# What Makes a Minibinder Better Against a DUF4468 Protein?

What is the target? It is a DUF4468 domain-containing protein from the Bacteroidota/Chlorobiota group, and DUF marks a domain of unknown function.

Target sequence: MKNITLTAVILIGLAASAFAQTFTGDQKQSLKGLTALLLVVEFTETAVEADGLKKDELETAIASRLRSSGIRLMSQTEWSATPGVPYLQVLVNTLKSDLGFYSYKIDVQLNQEIVLRRNNIAMMSTTWNKGSLGHIGTARVPVIRNDIMGFVNDFIKDYRAVNVN

Where does the binder sit? The site centres on two stretches of target strand, N93 to D107 and T126 to I136, with nearby loop residues such as E45 and R140 and helix residues such as D147. It mixes greasy patches (L95, F101, L133) with charged ones.

What is the starting point? It is a 66-residue minibinder. Its helices 1 and 2 lie against the site, and its one strand, near the C-terminus, pairs with the target strand that runs from G131 to I136.

Starting design: DEEKEALKKLLIALVQQLFQVKQQVQRNGSDADKRLLKALEKAIDIVVIELFGGDPDFYVKSKYEF

A model of the two together, with the target as the first chain:
Amino acid sequence: MKNITLTAVILIGLAASAFAQTFTGDQKQSLKGLTALLLVVEFTETAVEADGLKKDELETAIASRLRSSGIRLMSQTEWSATPGVPYLQVLVNTLKSDLGFYSYKIDVQLNQEIVLRRNNIAMMSTTWNKGSLGHIGTARVPVIRNDIMGFVNDFIKDYRAVNVN
Amino acid sequence: DEEKEALKKLLIALVQQLFQVKQQVQRNGSDADKRLLKALEKAIDIVVIELFGGDPDFYVKSKYEF
């Protein structure tokens, strides 16, 4: 294998990538009138669980935090019958390198049904989101959990700002 | 150190690209996208070793939330 020079790495890293813009003021207002939601916690890979970030423990912690803040969580059966089918999706996207280090991207998203004004088509859309990304050494996996809980706290703050509890 | 901060910004840009490509692989997984994903993983490792010498006690996070 030829050595990959720092110049080659720089050229790859300068390839353009686009971030989705968010409209945070509109996102906060989109939470008005929500009384309940389904919690969905998803991991794209399982390796991170072996290194201490366990899906079931995270789901329990998030559910407890939401409930203690006055947000009612629905069963999947109740959710499917609820107008707007609102759910909070916590997506934990990780990739463990050959060296054992983690790239991670966290998304915390409120998804619900919307109706397009132009043609009255109903579709599922993300109406509130926060997230971050990073790269961490093998000893730093707990940082991912701390980031997720911070974004859940941000959701609760925005929810309470536009709803009576 | 300005050079280290530039390398950290590069690392974050590479991680951003990594997850864009990973999403494309998951949607319509072409062989070209899979090769690009592997190339980004290798580039990230090179930058990490330059910054930290293989020390597993590092943490680099994007300054911007989305």

How is each candidate judged? Structures and binding verdicts alike are computed, and nothing here has been measured in a laboratory. Each candidate is compared with the running best, which changes only when a candidate beats it.

## L18F

What happens when L18, in the binder's helix 1, becomes phenylalanine?

The candidate is much less likely to bind, by the model, so the starting design remains the running best. L18 rests against the target's L95. The new side chain has no reliably predicted position, so its contacts can't be read. Both residues are greasy, so the added bulk is the likelier problem, though that is an inference.

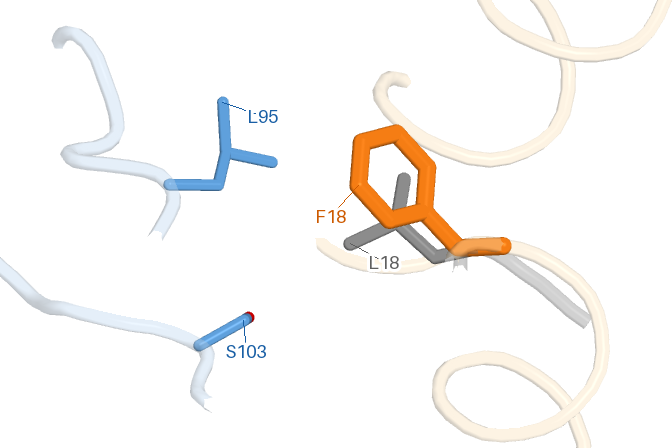
Close-up of L18F, with the old side chain in gray, the new one in orange and the target's L95 and S103 in blue. In every panel, a dashed line is a polar contact in that particular model; a bond that most other predictions lack is treated as absent in the text.

## L7N+L14F+F66I

What if two helix 1 residues and the binder's last residue change together, as L7N, L14F and F66I?

This candidate is more likely to bind, by the model, and becomes the running best. Positions 7 and 14 have no steady target contact after the change. The visible difference is at position 66: F66 lies against the target's K105, G131, S132 and L133 and pairs backbone to backbone with G131, while I66 moves to Q27, T126 and N129, with a backbone H-bond to Q27. The three substitutions arrive together, so the gain can't be assigned to any one.

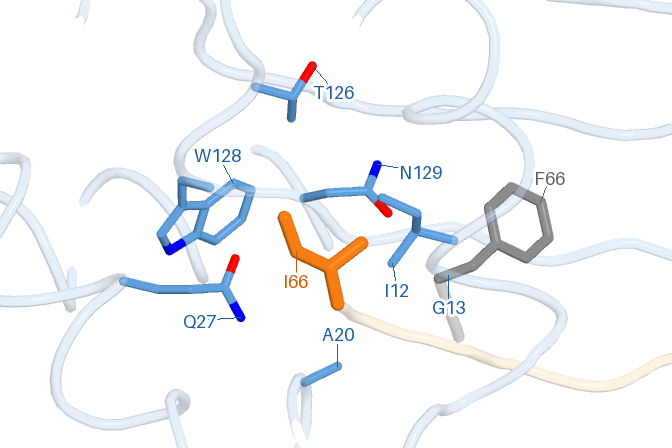
Close-up of F66I, with target residues including Q27, T126 and N129.

## F58V

Can valine replace F58, in the loop just before the binder's strand?

The candidate is much less likely to bind, by the model, and the running best stands. F58 covers the target's F101, H135, I136 and G137. V58 keeps only the backbone pairing with G137. The pose shifts, and helix 1 loses contacts with H135 and L133. A plausible reading is that valine is too small to fill the space the ring occupied.

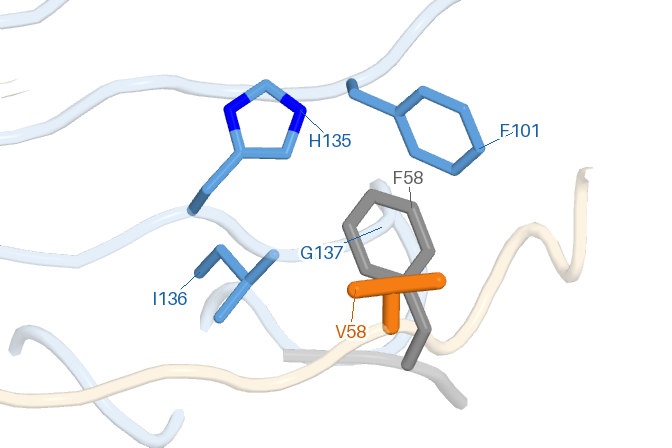
Close-up of F58V, with the target's F101, H135, I136 and G137.

## K22G

What does K22, towards the end of helix 1, contribute when it is cut back to glycine?

Without it the candidate is less likely to bind, by the model, and is not carried forward. K22 forms a salt bridge with the target's E45 and H-bonds to T44 and N93. G22 has no side chain to reach any of them and makes no steady target contact. Losing a positive charge opposite an acidic residue probably accounts for the drop.

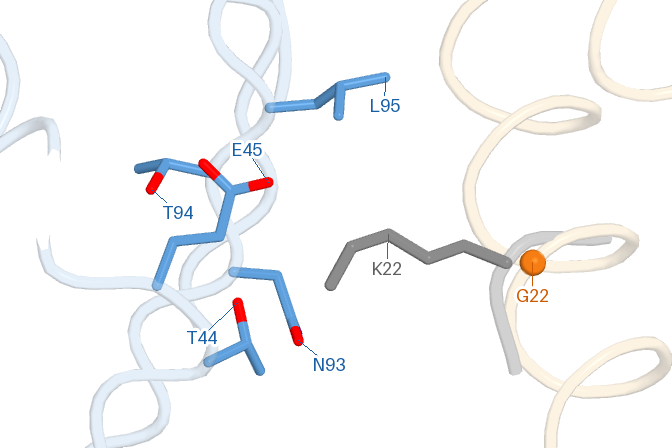
Close-up of K22G, with target residues including T44, E45 and N93.

## D57V

Does the charge on D57, in the loop before the strand, matter if valine takes its place?

By the model, the candidate is much less likely to bind, and the running best is unchanged. The backbone H-bond from position 57 to the target's R140 survives. What goes missing is on helix 1, where L11, I12 and V15 lose contacts with H135 or L133. One inference is that a negative charge is favorable beside the positive R140, and valine removes it.

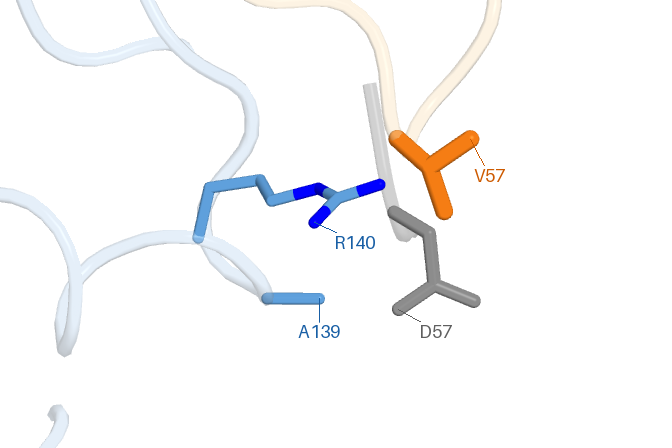
Close-up of D57V, with the target's A139 and R140.

## V15F

Is there room for a larger greasy side chain at V15, in the middle of helix 1?

The model makes this candidate much less likely to bind, so it is dropped. F15 keeps V15's contacts with the target's L133, G134 and H135 and adds S103. Yet the pose shifts, and neighbors L11 and I12 lose their hold on H135 and L133. The ring's extra size may push the helix out of place.

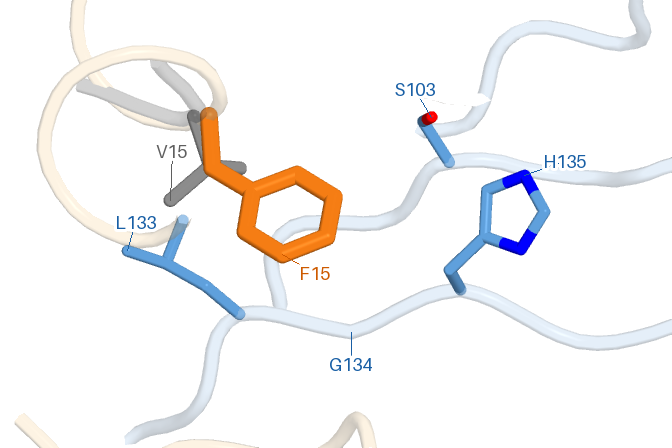
Close-up of V15F, with the target's S103, L133, G134 and H135.

## V60S

What if V60, in the binder's strand, becomes the small, polar serine?

It is much less likely to bind, by the model, and the running best stays. V60 pairs backbone to backbone with the target's H135 and also rests against it. S60 has no steady target contact, and the pose shifts. V48 and Y59 pick up new contacts, but these don't make up for the loss. Serine's smaller, more polar side chain probably suits this spot poorly.

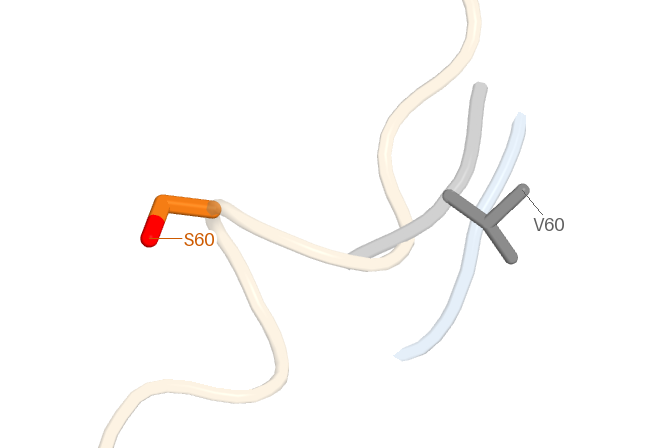
Close-up of V60S, where no target residue is close enough to be drawn.

## F19V

Can F19, on helix 1, be trimmed to valine?

The trimmed candidate is less likely to bind, by the model, and is set aside. F19 spreads over the target's N93, T94, S103, Y104 and K105, whereas V19 touches only K105. K22 gains an H-bond to the backbone of T94 but no longer rests against E45. Valine is probably too small to cover this patch.

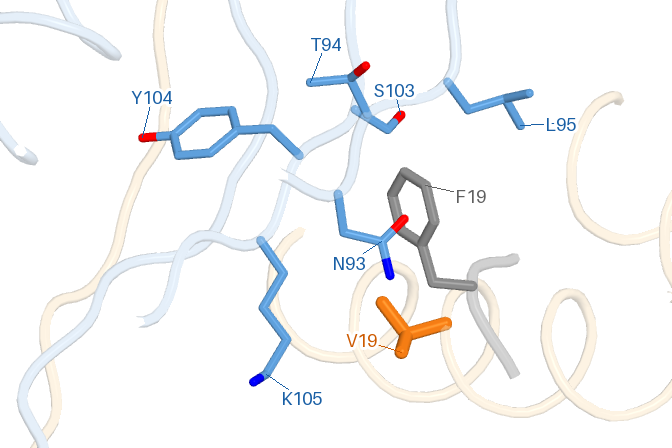
Close-up of F19V, with the target's N93, T94, L95, S103, Y104 and K105.

## F19Y+F58A+Y59F

What about three aromatic positions at once: F19Y on helix 1, F58A in the loop and Y59F at the start of the strand?

Together they make a candidate much less likely to bind, by the model, and the running best holds. In the running best, F19 covers the N93 to K105 patch, F58 covers F101 and H135 to G137, and Y59 touches I136 and R140, all on the target. None of the three new side chains has a reliable predicted position, so the contacts can't show which substitution does the harm.

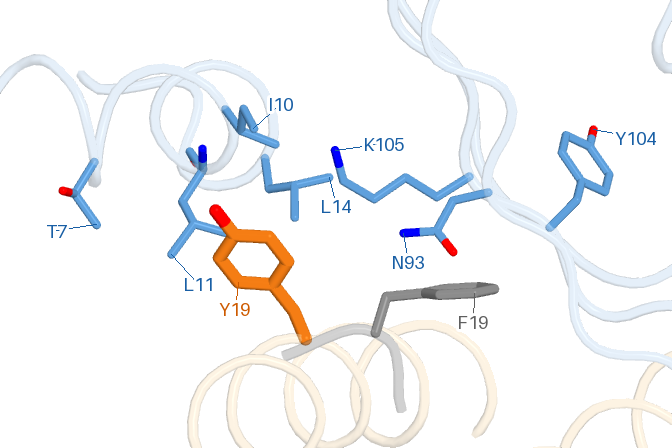
Close-up of F19Y from this trio, with target residues including N93, Y104 and K105.

## V15Y+D45S+Y59D

How does a mixed set fare, with V15Y on helix 1, D45S on helix 2 and Y59D on the strand?

It is much less likely to bind, by the model, and goes no further. Y15 adds contacts, including an H-bond to the target's H135. S45 loses the target's L99, and D59 loses R140 while sitting near the like-charged D147. The pose also shifts, and L11 lets go of H135. Repulsion at D59 may contribute, but the three effects can't be separated.

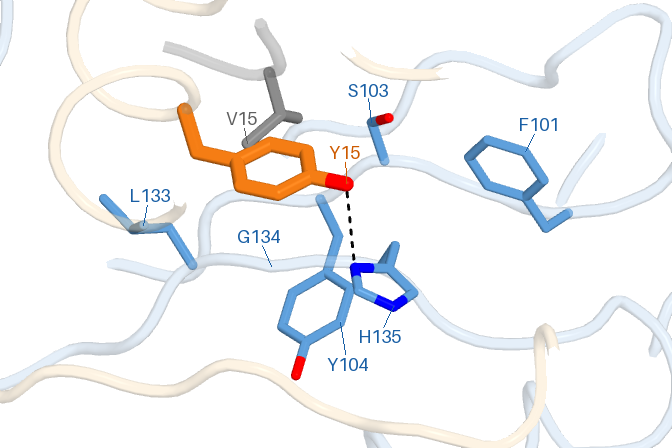
Close-up of V15Y, with target residues including S103, L133, G134 and H135.

## F19Y

What does tyrosine do at position 19 when it is the only substitution?

This candidate is less likely to bind, by the model, so F19 is kept. Y19 gains H-bonds to the backbone of the target's N93 and S103 and keeps most of the packing, apart from T94. Meanwhile K22 loses its H-bond to T44 and its salt bridge with E45. The added hydroxyl's new bonds seem not to repay that loss.

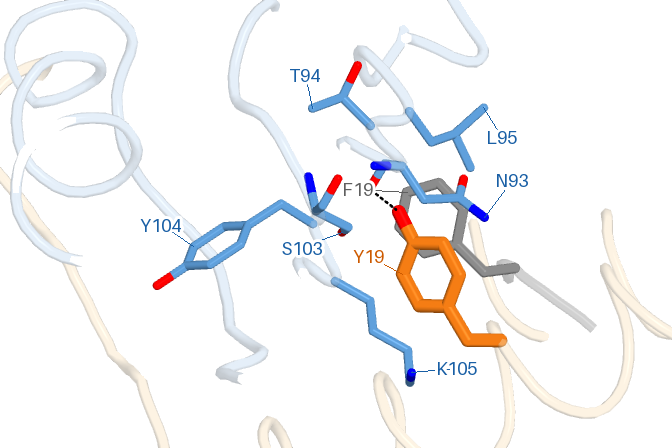
Close-up of F19Y, with the target's N93, T94, L95, S103, Y104 and K105.

## Y59V

Does the start of the strand need an aromatic ring, or will valine do at Y59?

The valine version is more likely to bind, by the model, and becomes the running best. V59 touches the same target residues as Y59 did, I136 and R140, and V60 loses its packing against H135. Nothing in these contacts explains the gain.

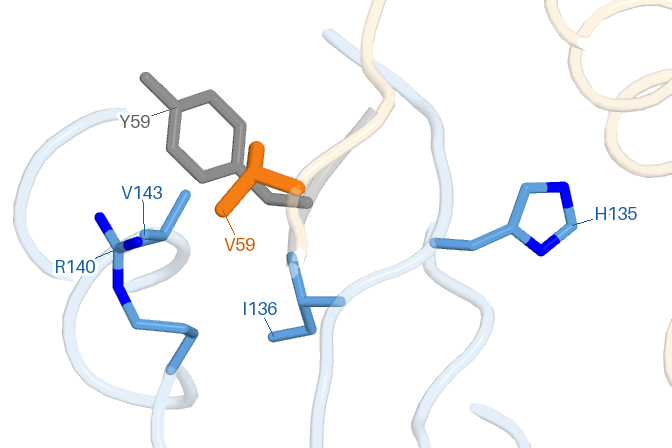
Close-up of Y59V, with the target's H135, I136, R140 and V143.

## Y64L

Are the polar contacts of Y64, on the strand, worth keeping if leucine can take the position?

The two are about equally likely to bind, by the model, and the running best is retained. Y64 H-bonds to the target's K105 and D107 and to the backbone of I106. L64 gives these up but still packs against K105, G131, S132 and L133 and keeps the backbone pairing with G131. That retained greasy packing may offset the lost H-bonds.

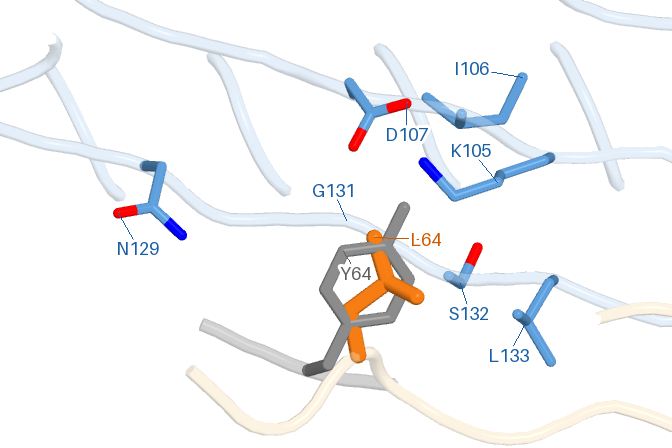
Close-up of Y64L, with target residues including K105, D107, G131 and L133.

## I12V+F19L+E65N

What if I12V and F19L on helix 1 join E65N on the strand?

The result is less likely to bind, by the model, and is not kept. V12 still meets the target's L133, and N65 still meets K130. L19 keeps N93, Y104 and K105 but loses T94, L95 and S103. D45 also loses its H-bond to S97. The narrower cover at position 19 is a reasonable suspect, though the trio leaves it unproven.

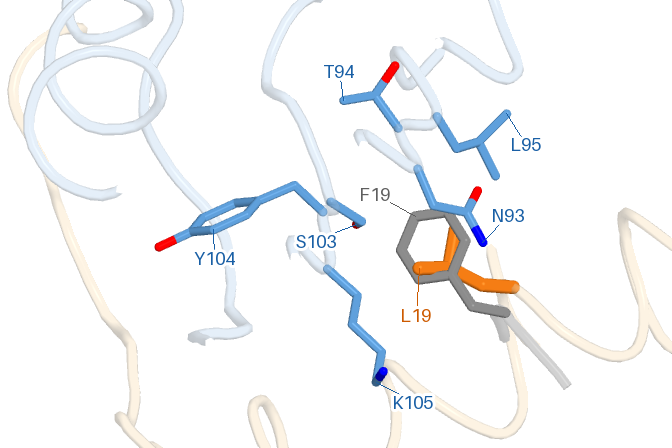
Close-up of F19L, with the target's N93, T94, L95, S103, Y104 and K105.

## K63E

What does reversing the charge at K63, on the strand, do?

Its chance of binding is about the same, by the model, and the running best stays. Both K63 and E63 rest against the target's F151. E63 also sits near the like-charged D147, which might be expected to hurt, but any penalty is too small to show in the verdict.

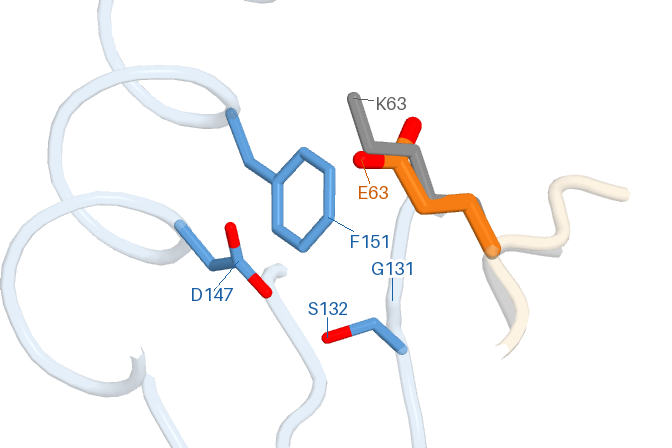
Close-up of K63E, with the target's G131, S132, D147 and F151.

## E41I

Would a greasy residue do better than E41, on helix 2?

It is neither more nor less likely to bind, by the model, so E41 remains. Either residue packs against the target's L95, and no other contact changes. Isoleucine is the greasier partner for a leucine, yet that brings no visible benefit.

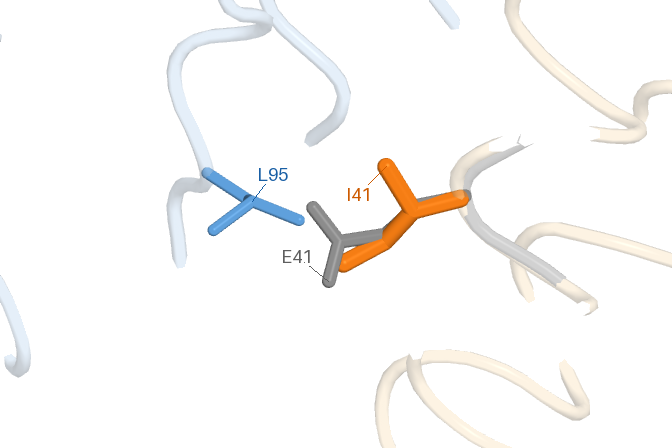
Close-up of E41I, with the target's L95.

## F19W

Can the larger ring system of tryptophan serve at position 19?

The candidate is less likely to bind, by the model, and F19 stays in place. W19 gains an H-bond to the backbone of the target's Y104 but loses contact with L95 and S103, and K22 no longer packs against E45. The bulkier side chain probably fits this patch less well.

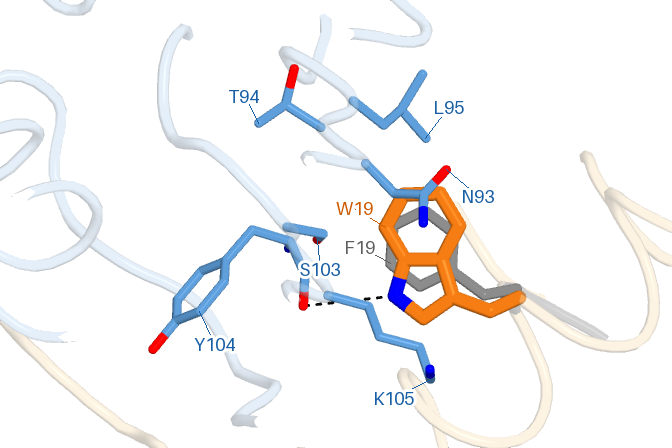
Close-up of F19W, with the target's N93, T94, L95, S103, Y104 and K105.

## V48M

What does a longer, flexible methionine do at V48, on helix 2?

It is less likely to bind, by the model, and the running best stands. M48 keeps the target's F101 and adds H135, and D57 forms a salt bridge with R140 while losing its backbone H-bond there. More contacts would suggest a better design, so they don't explain this result.

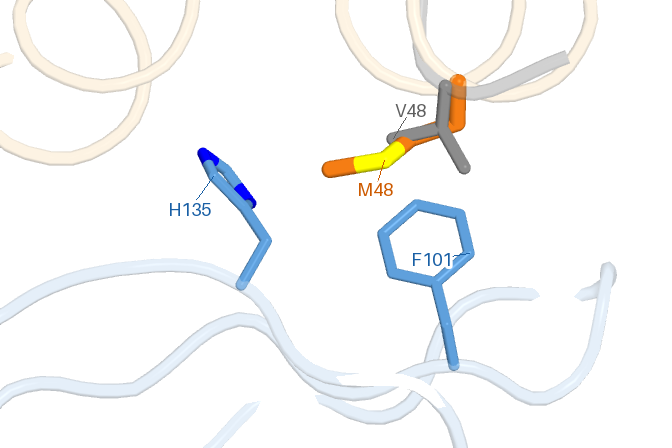
Close-up of V48M, with the target's F101 and H135.

## The final design

Which design comes out on top? It is the starting design with L7N, L14F, Y59V and F66I, and it is much more likely to bind than the start, by the model.

Final design: DEEKEANKKLLIAFVQQLFQVKQQVQRNGSDADKRLLKALEKAIDIVVIELFGGDPDFVVKSKYEI

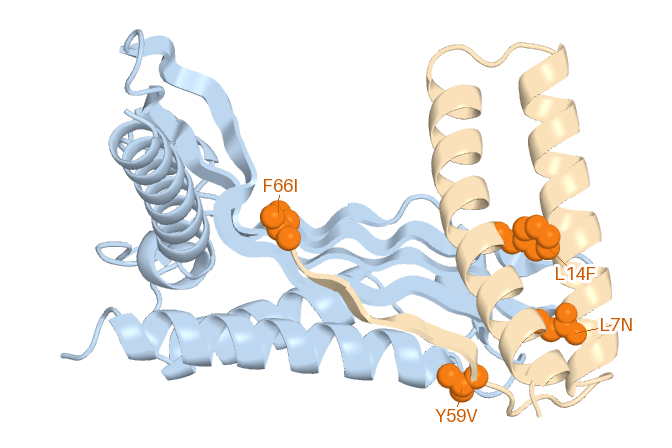
The whole final complex, with the target in pale blue, the binder in pale orange and the side chains that differ from the start as orange spheres.

## What does this target want from a binder?

Which positions carry the interface? The predictions favor phenylalanine at 19, over the target's N93 to K105 patch. Valine, tyrosine and tryptophan each do worse there alone, and leucine does worse as part of a trio. They also favor phenylalanine at 58, against F101 and H135 to G137, where valine costs a great deal.

Where does size matter? Helix 1 favors leucine at 18 and valine at 15, and phenylalanine is costly at either. On helix 2, valine at 48 is preferred to methionine. On the strand, valine is preferred to serine at 60 and to tyrosine at 59.

Where does charge matter? A positive K22 suits the target's acidic E45, and a negative D57 appears to suit its basic R140.

Where is there freedom? Positions 41, 63 and 64 each accept the one substitution tried with little predicted change. The benefit of L7N, L14F and F66I belongs to the set, since none is tested alone.

What should be avoided? The predictions warn against shrinking the aromatic residues at 19 and 58, adding bulk at 15 and 18, and removing the charges at 22 and 57. They also caution against counting contacts: several candidates gain some and still fare worse.